# Shaping an antibody against a Sebaldella DUF2188 protein

The target is a small DUF2188 domain-containing protein from the bacterium Sebaldella. The binder is an antibody Fv, made of paired heavy-chain and light-chain variable domains.

Target sequence: MGINQHVILEDEEWQVKGDGNMQATKVFDSQEEAVSYAKEISTYEKSKLIIHDEDGEICKKYDYMKEPQ

Starting design: VH: QVQLQQSGPEDVKPGASVKISCKASGYDAERLIRNINWVKQSPGKGLEWLAHIRKLAPTAYNPSLKSRATLTVDKSSSTVYLELRSLTSEDSSVYYCARMIRSYNRRALDYWGQGTTVTVSS VL: DIVMTQTPSSLPVSLGDQASISCRSSQSLQKGPSNQFLEWYLQKPGQSPKLLIYKASNRFSGVPDRFSGSGSGTDFTLKISRVEAEDLGIYYCFQSLQLPYTFGAGTKLELK

Backbone model:
């Protein structure tokens, strides 16, 4: 069971952040780039990906726990 | 300590232009200028949001400015500028710059400059 | 544009009174299940505005707990449980949901 990933906007940067981590794993200039990176992590970790819009609201969720090994 | 410092007062004639600076200083100055908003306060009136300049979005202006304003940023000096053109007496006001924190769970004008008084007199 | 209506325009008080200031918006300031994009600012005489409350009910760091914000949608209230001299000034509500962002007209909290 891997760590769920969040894509959030912080300080005018799109951040990929694992649950419980205080610091971003990586930052991007666009949500699209951040989502692409976070999908690779959640696919590999077999975890959920939670995407937030620029106002902080959850706008998409992906569940990669079902992915074949 | 983090601060927003604005340029000094301007006394100008109708039709002129002014360029007001807003300089961020302190450890995180570069982060402060990523989302700077300008707010006007005229005598006997309240506050009016004028414009913002953001790293991740196009610059936006209040239509009340009638395209007379331009925001620019000089990243090397951590300074944002508001240029106001074709000034009239209605532009006589105090102009504030303010940083908008825009985070996962907060949105607010949390740091304010000291204000710049512009007086337009014939 | 979202119109912000503050009442009253002037609120005379004695020190120690409870004060209550209303702000109503022409459109809902809610996005999602609970976020209210409504802020309160205080401008003391001769000073820049300062943030008091964000997202309708969250006190900003360093703001005394005698300040409380409440409300949702289009109807919001700022309360001061016991007014102190340092609380005097003009209070503004502000919506940050939709451009152009807009302020209320202000409420002057002043001594009787």
């Amino acid at each position: 069971m891997g760590i769920n990933q969040h894509v959030i906007l912080e300080d005018e940067e799109w951040q990929v952040k694992g649950d419980g981590n205080m610091q971003a794993t990586k930052v991007f200039d666009s949500q699209e780039e951040a989502v692409s990176y976070a999908k690779e992590i959640s696919t590999y970790e077999k975890s959920k990906l939670i995407i937030h819009d620029e106002d902080g609201e959850i706008c998409k969720k992906y569940d990669y726990m079902k992915e074949p090994q | 300590q983090v601060q927003l410092q604005q340029s000094g007062p301007e006394d100008v004639k109708p039709g002129a232009s002014v360029k007001i600076s807003c300089k961020a200083s302190g450890y995180d100055a570069e982060r402060l200028i990523r989302n700077i908003n300008w707010v006007k306060q005229s005598p006997g009136k309240g506050l009016e949001w004028l414009a913002h300049i953001r790293k991740l979005a196009p610059t936006a202006y209040n239509p009340s400015l009638k395209s007379r304003a331009t925001l620019t940023v000089d990243k090397s000096s951590s300074t944002v500028y508001l240029e106001l053109r074709s000034l009239t007496s209605e532009d006589s006001s105090v102009y504030y710059c303010a940083r908008m924190i825009r985070s996962y769970n907060r949105r607010a004008l949390d740091y304010w400059g000291q204000g710049t008084t512009v007086t337009v007199s014939s | 544009d979202i119109v912000m209506t503050q009442t009253p325009s002037s609120l005379p008080v004695s020190l120690g009174d409870q004060a209550s200031i209303s702000c109503r918006s022409s459109q809902s300031l809610q996005k999602g299940p609970s976020n209210q994009f409504l802020e309160w600012y205080l401008q003391k005489p001769g000073q820049s505005p300062k943030l008091l409350i964000y997202k309708a009910s969250n006190r900003f760091s360093g703001v005394p707990d005698r300040f409380s914000g409440s409300g949702s949608g289009t109807d919001f209230t700022l309360k001061i449980s016991r007014v102190e001299a340092e609380d005097l000034g003009i209070y503004y509500c502000f919506q940050s949901l939709q451009l152009p962002y807009t302020f209320g007209a202000g409420t002057k909290l002043e001594l009787k």

The site on the target is strongly acidic. Its strands contribute I8, L9, E10, E13, W14, F28 and H52, while its loops supply D11, E12, D29 and the stretch E54, D55, G56 and E57. At the start, heavy-chain arginines form salt bridges to many of these acids, heavy-chain Y104 rests against target I8, and the light chain reaches the loop around target D55.

All structures and outcomes here are model predictions, and none comes from an experiment. Residues are numbered sequentially along each chain, without an antibody numbering scheme.

## Mutant 1: light-chain G32→V

With light-chain G32→V in CDR-L1, computed binding goes down. Glycine and valine both only graze target E57, but nearby light-chain N35 loses its hydrogen bond to that glutamate. The branched side chain may restrict a loop that benefits from glycine's flexibility. The starting design remains the running best.

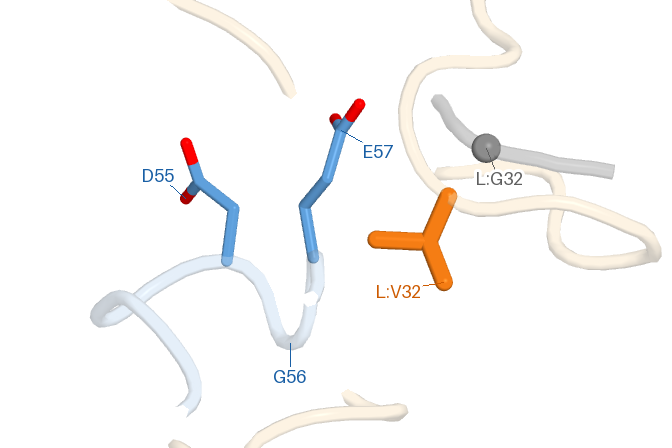
Light-chain G32→V near target D55, G56 and E57, with the old binder overlaid on the new pose, the old side chain gray, the new one orange and target residues blue. These views use one predicted model apiece and draw its polar contacts as dashes; only those that persist from model to model count as bonds in the text.

## Mutant 2: heavy-chain K55→R

Heavy-chain K55→R, in CDR-H2, sends computed binding up. The lysine simply lies against target E12. Arginine keeps that contact, hydrogen-bonds to the E12 backbone and forms a salt bridge with target D29. Since the charge is unchanged, the gain probably comes from arginine's longer reach and its broad, hydrogen-bonding guanidinium group. This becomes the running best.

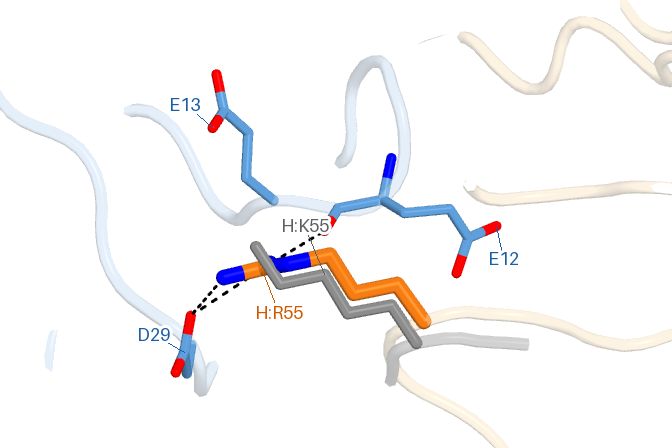
Heavy-chain K55→R beside target E12, E13 and D29.

## Mutant 3: heavy-chain S103→K and R106→I

Pairing heavy-chain S103→K with R106→I in CDR-H3 leaves computed binding about the same. Where serine skims target L9 and E10, lysine leans on E10 and forms a salt bridge with target D11. Neither residue at heavy-chain 106 holds a lasting contact, while light-chain K31 gains one with target E57. The added contacts bring no clear benefit, and the pair is set aside.

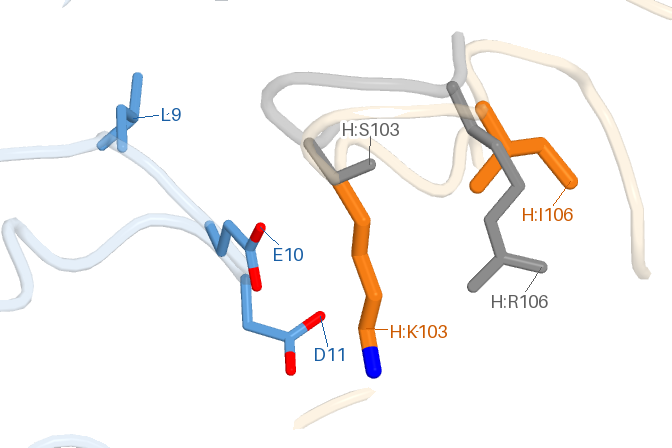
Heavy-chain S103→K and R106→I with target L9, E10 and D11.

## Mutant 4: heavy-chain R54→K and R107→W

When heavy-chain R54→K in CDR-H2 joins R107→W in CDR-H3, computed binding goes down. The lysine still touches target E12 but lacks arginine's salt bridges to E12 and E54. The tryptophan replaces a salt bridge to target D55 with simple packing, and heavy-chain N35 lets go of target E12. Lost charge pairing is a likely cause, though either mutation could be responsible. Neither is kept.

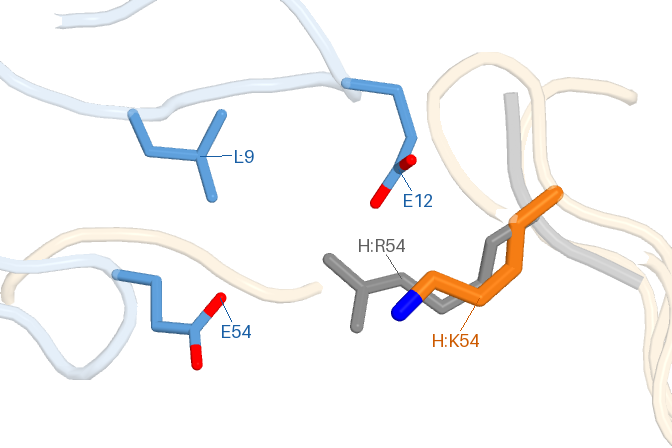
Heavy-chain R54→K among target L9, E12 and E54.

## Mutant 5: heavy-chain R54→W and R55→L

Heavy-chain R54→W and R55→L together drive computed binding far down. The arginines they replace pair with target E12, E54 and D29. The mutant cannot be placed reliably on the target, so its contacts are unknown, but hydrophobic side chains are plausibly poor substitutes among so many carboxylates. The running best is unchanged.

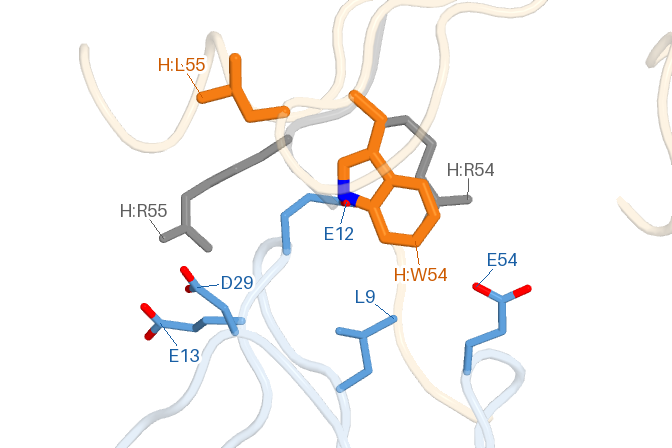
Heavy-chain R54→W and R55→L, overlaid on the earlier design's pose, near target E12, D29 and E54.

## Mutant 6: heavy-chain R55→L and S103→T

Combining heavy-chain R55→L with S103→T brings computed binding down. Leucine stays against target E12, but its side chain can neither hydrogen-bond to that backbone nor pair with target D29. Threonine, like serine, hardly reaches target E10. Meanwhile heavy-chain R54 shifts a salt bridge from target E54 to D55, and heavy-chain N35 loses target E12. Given mutant 2, the missing arginine is the likelier cause, though it is not isolated here. Both mutations are dropped.

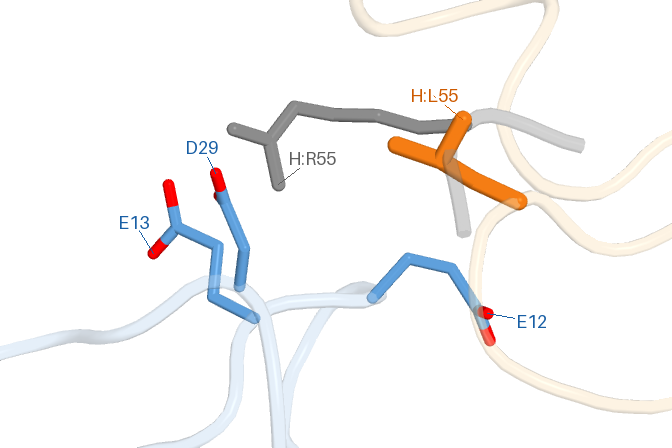
Heavy-chain R55→L next to target E12, E13 and D29.

## Mutant 7: heavy-chain R99→Y and R102→E

With heavy-chain R99→Y and R102→E in CDR-H3, computed binding goes down sharply. Beforehand, heavy-chain R99 only brushes target D11, while heavy-chain R102 forms salt bridges with target E54 and D55. No dependable pose emerges for the mutant. A glutamate facing those acids would be expected to repel them, although the tyrosine may also do harm. The running best stands.

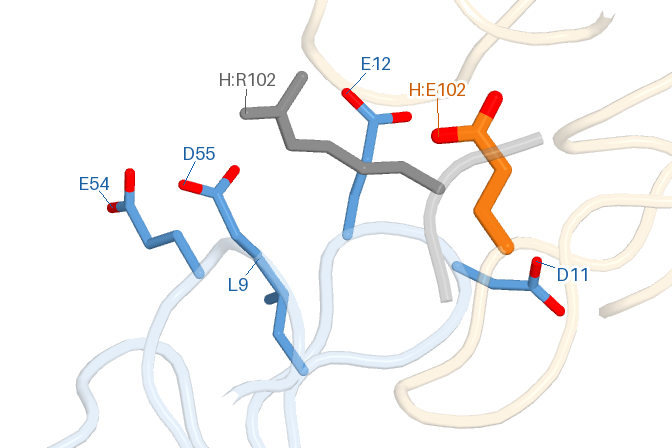
Heavy-chain R102→E with target D11, E12, E54 and D55.

## Mutant 8: heavy-chain R31→K and I101→V

Heavy-chain R31→K in CDR-H1 and I101→V in CDR-H3 make little difference to computed binding. Lysine keeps the salt bridge to target D11 and settles against it, but gives up the bridge to target E13. The smaller valine loses isoleucine's faint contact with D11. These conservative swaps appear tolerated together, but are not carried forward.

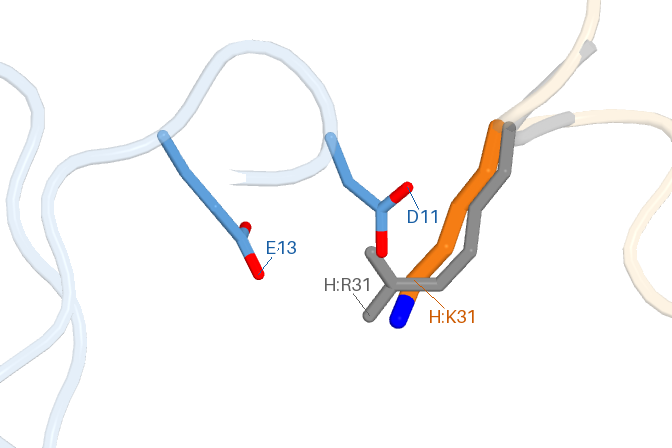
Heavy-chain R31→K beside target D11 and E13.

## Mutant 9: light-chain Q98→T

After light-chain Q98→T in CDR-L3, computed binding holds roughly steady. Neither glutamine nor threonine makes a persistent contact with the target, which fits the result. Light-chain K31 picks up contact with target E57 to no evident effect, and the running best keeps its glutamine.

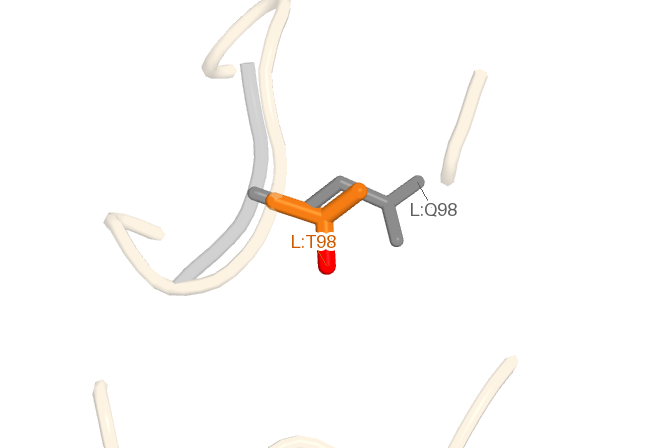
Light-chain Q98→T, with no target residue close enough to draw.

## Mutant 10: heavy-chain S103→K and light-chain N35→R

Heavy-chain S103→K returns alongside light-chain N35→R in CDR-L1, and computed binding goes up. Unlike the serine, lysine lies along target E10 and D11 and forms a salt bridge with D11. On the light chain, asparagine's hydrogen bond to target E57 gives way to a salt bridge, and the arginine also hydrogen-bonds to the backbone of target D55.

Other contacts shift: heavy-chain L56 gains target L9, heavy-chain R31 loses target D11, and heavy-chain N35 loses target E12. The flat result of mutant 3 hints that the light-chain arginine matters, but neither mutation is tested alone. Both enter the running best.

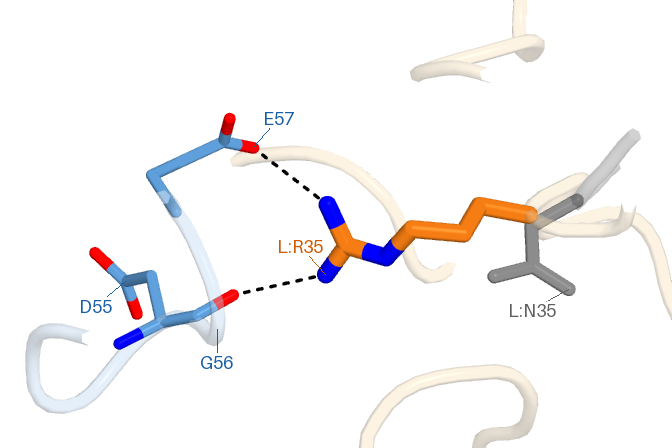
Light-chain N35→R near target D55, G56 and E57, with the old binder overlaid on the new pose.

## Mutant 11: heavy-chain D28→N and light-chain Q98→T

Heavy-chain D28→N in CDR-H1, together with light-chain Q98→T, leaves computed binding essentially level. Neither position engages the target consistently, before or after. Removing a negative charge might seem useful against an acidic protein, but here it shows no clear benefit, and the pair is not adopted.

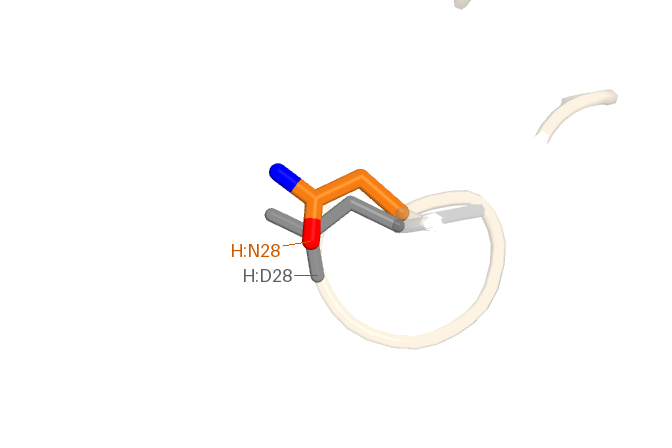
Heavy-chain D28→N, with no target residue near enough to show.

## Mutant 12: heavy-chain A57→G

Heavy-chain A57→G in CDR-H2 scarcely moves computed binding. Both residues sit at the fringe of target E12 and E54, so the methyl group seems to add little. Elsewhere, heavy-chain R107 trades a hydrogen bond to the backbone of target D55 for a salt bridge with its side chain. The alanine stays.

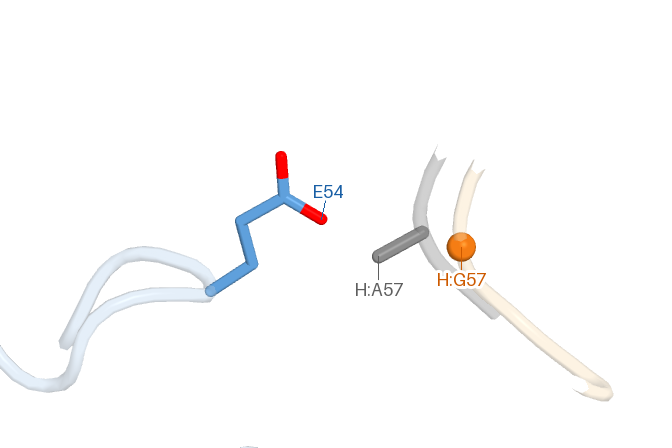
Heavy-chain A57→G near target E54.

## Mutant 13: heavy-chain Y104→R

With heavy-chain Y104→R in CDR-H3, computed binding goes down. In the running best, the tyrosine nestles against target I8, H52 and G56. Arginine preserves the backbone hydrogen bond to target E10 but loses that packing, and new salt bridges from heavy-chain R31 and R54 do not make up for the change. This less charged patch seems to suit an aromatic ring better than another cation, and tyrosine is retained.

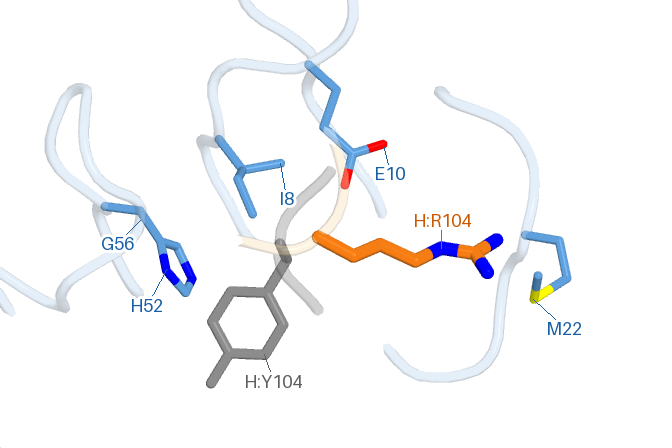
Heavy-chain Y104→R among target I8, E10, H52 and G56.

## Mutant 14: heavy-chain I101→V and R106→I

Putting heavy-chain I101→V and R106→I together in CDR-H3 moves computed binding up. The contacts do not explain why: heavy-chain 101 only grazes target D11 either way, and heavy-chain 106 has no stable partner on the target. Each mutation appears earlier in a different pair with no clear effect, so context, perhaps loop shape, may matter. This mutant becomes the running best.

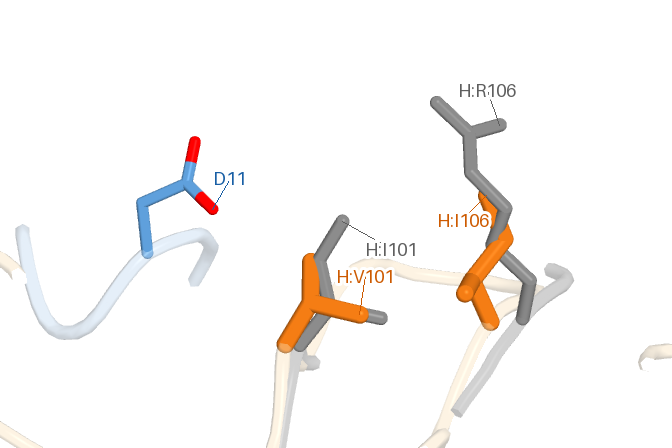
Heavy-chain I101→V and R106→I with target D11.

## Mutant 15: heavy-chain R31→T

Heavy-chain R31→T takes computed binding down. The arginine forms a salt bridge with target E13, whereas the short, neutral threonine finds no lasting contact. Light-chain R35 also slips away from target G56. Since lysine is tolerated here in mutant 8, a long, positive side chain seems to be what counts. The arginine remains.

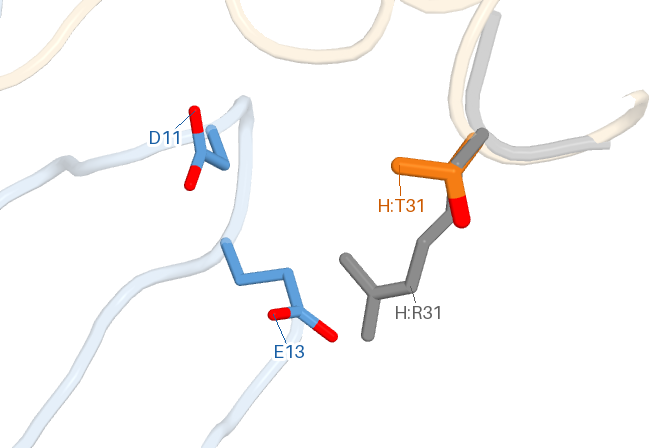
Heavy-chain R31→T beside target D11 and E13.

## Mutant 16: heavy-chain R54→L and L56→F

With heavy-chain R54→L and L56→F in CDR-H2, computed binding goes a long way down. In the running best, heavy-chain R54 pairs with target E12, and heavy-chain L56 fits among target L9, E12, E13 and D29. The mutant's placement is too uncertain to read contacts from. Lost charge, crowding by the larger ring, or both could be to blame, and neither mutation is kept.

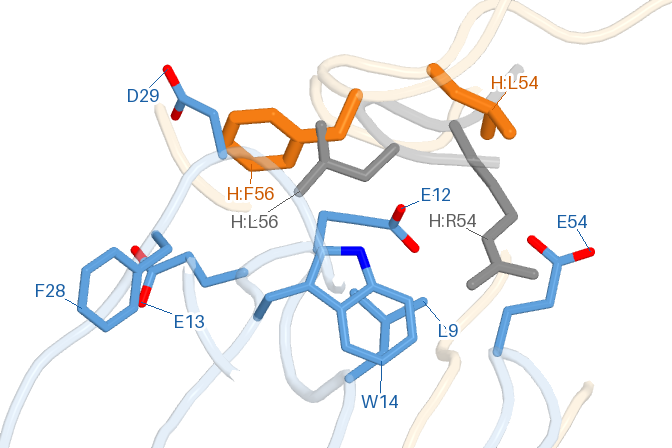
Heavy-chain R54→L and L56→F with target L9, E12, E13, W14 and D29.

## Mutant 17: heavy-chain K103→R

Heavy-chain K103→R leaves computed binding about where it is. Arginine reproduces lysine's packing against target E10 and D11 and its salt bridge with D11. In contrast to heavy-chain 55, it finds no new partner here, so either cation appears to serve. The running best keeps lysine.

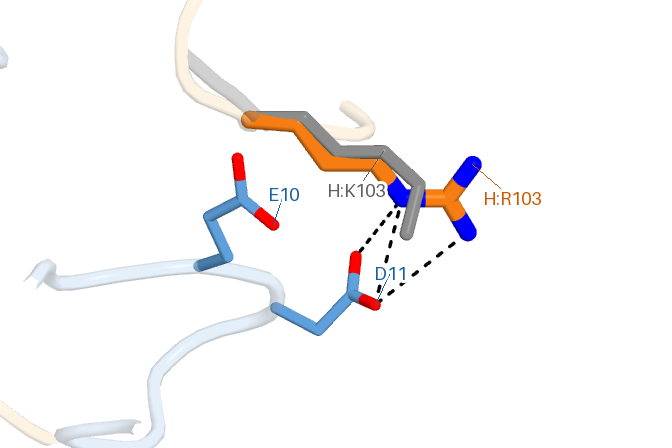
Heavy-chain K103→R alongside target E10 and D11.

## Mutant 18: heavy-chain R55→S and A57→Y

When heavy-chain R55→S is paired with A57→Y, computed binding goes down steeply. Serine barely reaches target E12, losing arginine's hydrogen bond to that backbone and its salt bridge with target D29. Tyrosine does more than alanine, touching target L9 and E54 and hydrogen-bonding to target W14, but heavy-chain L56 loses its hold on target L9 and E13. The new contacts apparently cannot offset the losses, and the bulky ring may itself disturb the loop. The pair is discarded.

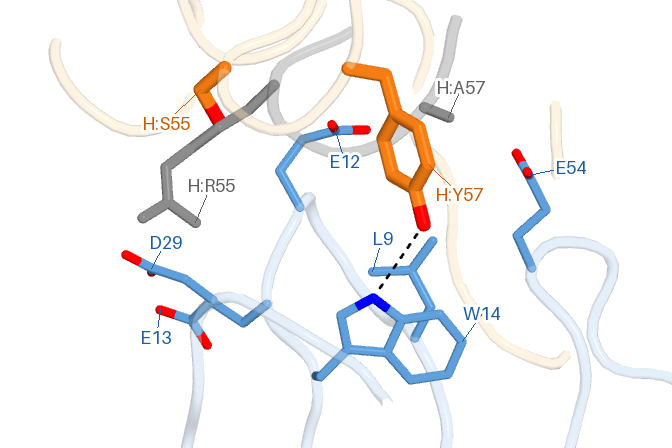
Heavy-chain R55→S and A57→Y among target L9, E12, W14, D29 and E54.

## The resulting design

The best design overall is mutant 14, which carries heavy-chain K55→R, I101→V, S103→K and R106→I, plus light-chain N35→R. Its computed binding is far above that of the starting design, and its interface is predicted with confidence.

Final design: VH: QVQLQQSGPEDVKPGASVKISCKASGYDAERLIRNINWVKQSPGKGLEWLAHIRRLAPTAYNPSLKSRATLTVDKSSSTVYLELRSLTSEDSSVYYCARMVRKYNIRALDYWGQGTTVTVSS VL: DIVMTQTPSSLPVSLGDQASISCRSSQSLQKGPSRQFLEWYLQKPGQSPKLLIYKASNRFSGVPDRFSGSGSGTDFTLKISRVEAEDLGIYYCFQSLQLPYTFGAGTKLELK

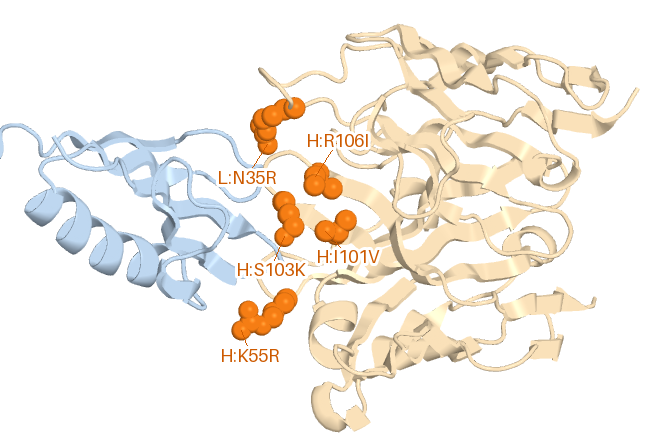
The whole final complex, with the target pale blue, the binder pale orange and the side chains that differ from the start as orange spheres.

## What this target wants from a binder

The predictions favor long, positive side chains placed where they reach particular acids. Heavy-chain R31 and R34 pair with target E13, heavy-chain R54 with target E12, and heavy-chain R55 with target D29, while heavy-chain K103 meets target D11. Along the target's D55 to E57 stretch, heavy-chain R102 and R107 and light-chain R35 supply salt bridges or hydrogen bonds to the backbone. Arginine outperforms lysine at heavy-chain 55, whereas either seems acceptable at heavy-chain 103 and probably 31.

The models also favor keeping some nonpolar packing: an aromatic ring at heavy-chain 104 against target I8 and G56 and, less certainly, leucine at heavy-chain 56 beside target L9. Positive charge is not useful everywhere, as the best design does without the arginine at heavy-chain 106, which has no steady target partner.

The changes to avoid, on these predictions, are hydrophobic or short neutral residues in place of the arginines at heavy-chain 31, 54 and 55, an acid at heavy-chain 102, arginine at heavy-chain 104 and valine at light-chain 32. Several of those warnings rest on paired mutations, but every one of the largest falls in computed binding involves removing an arginine that forms a salt bridge with the target.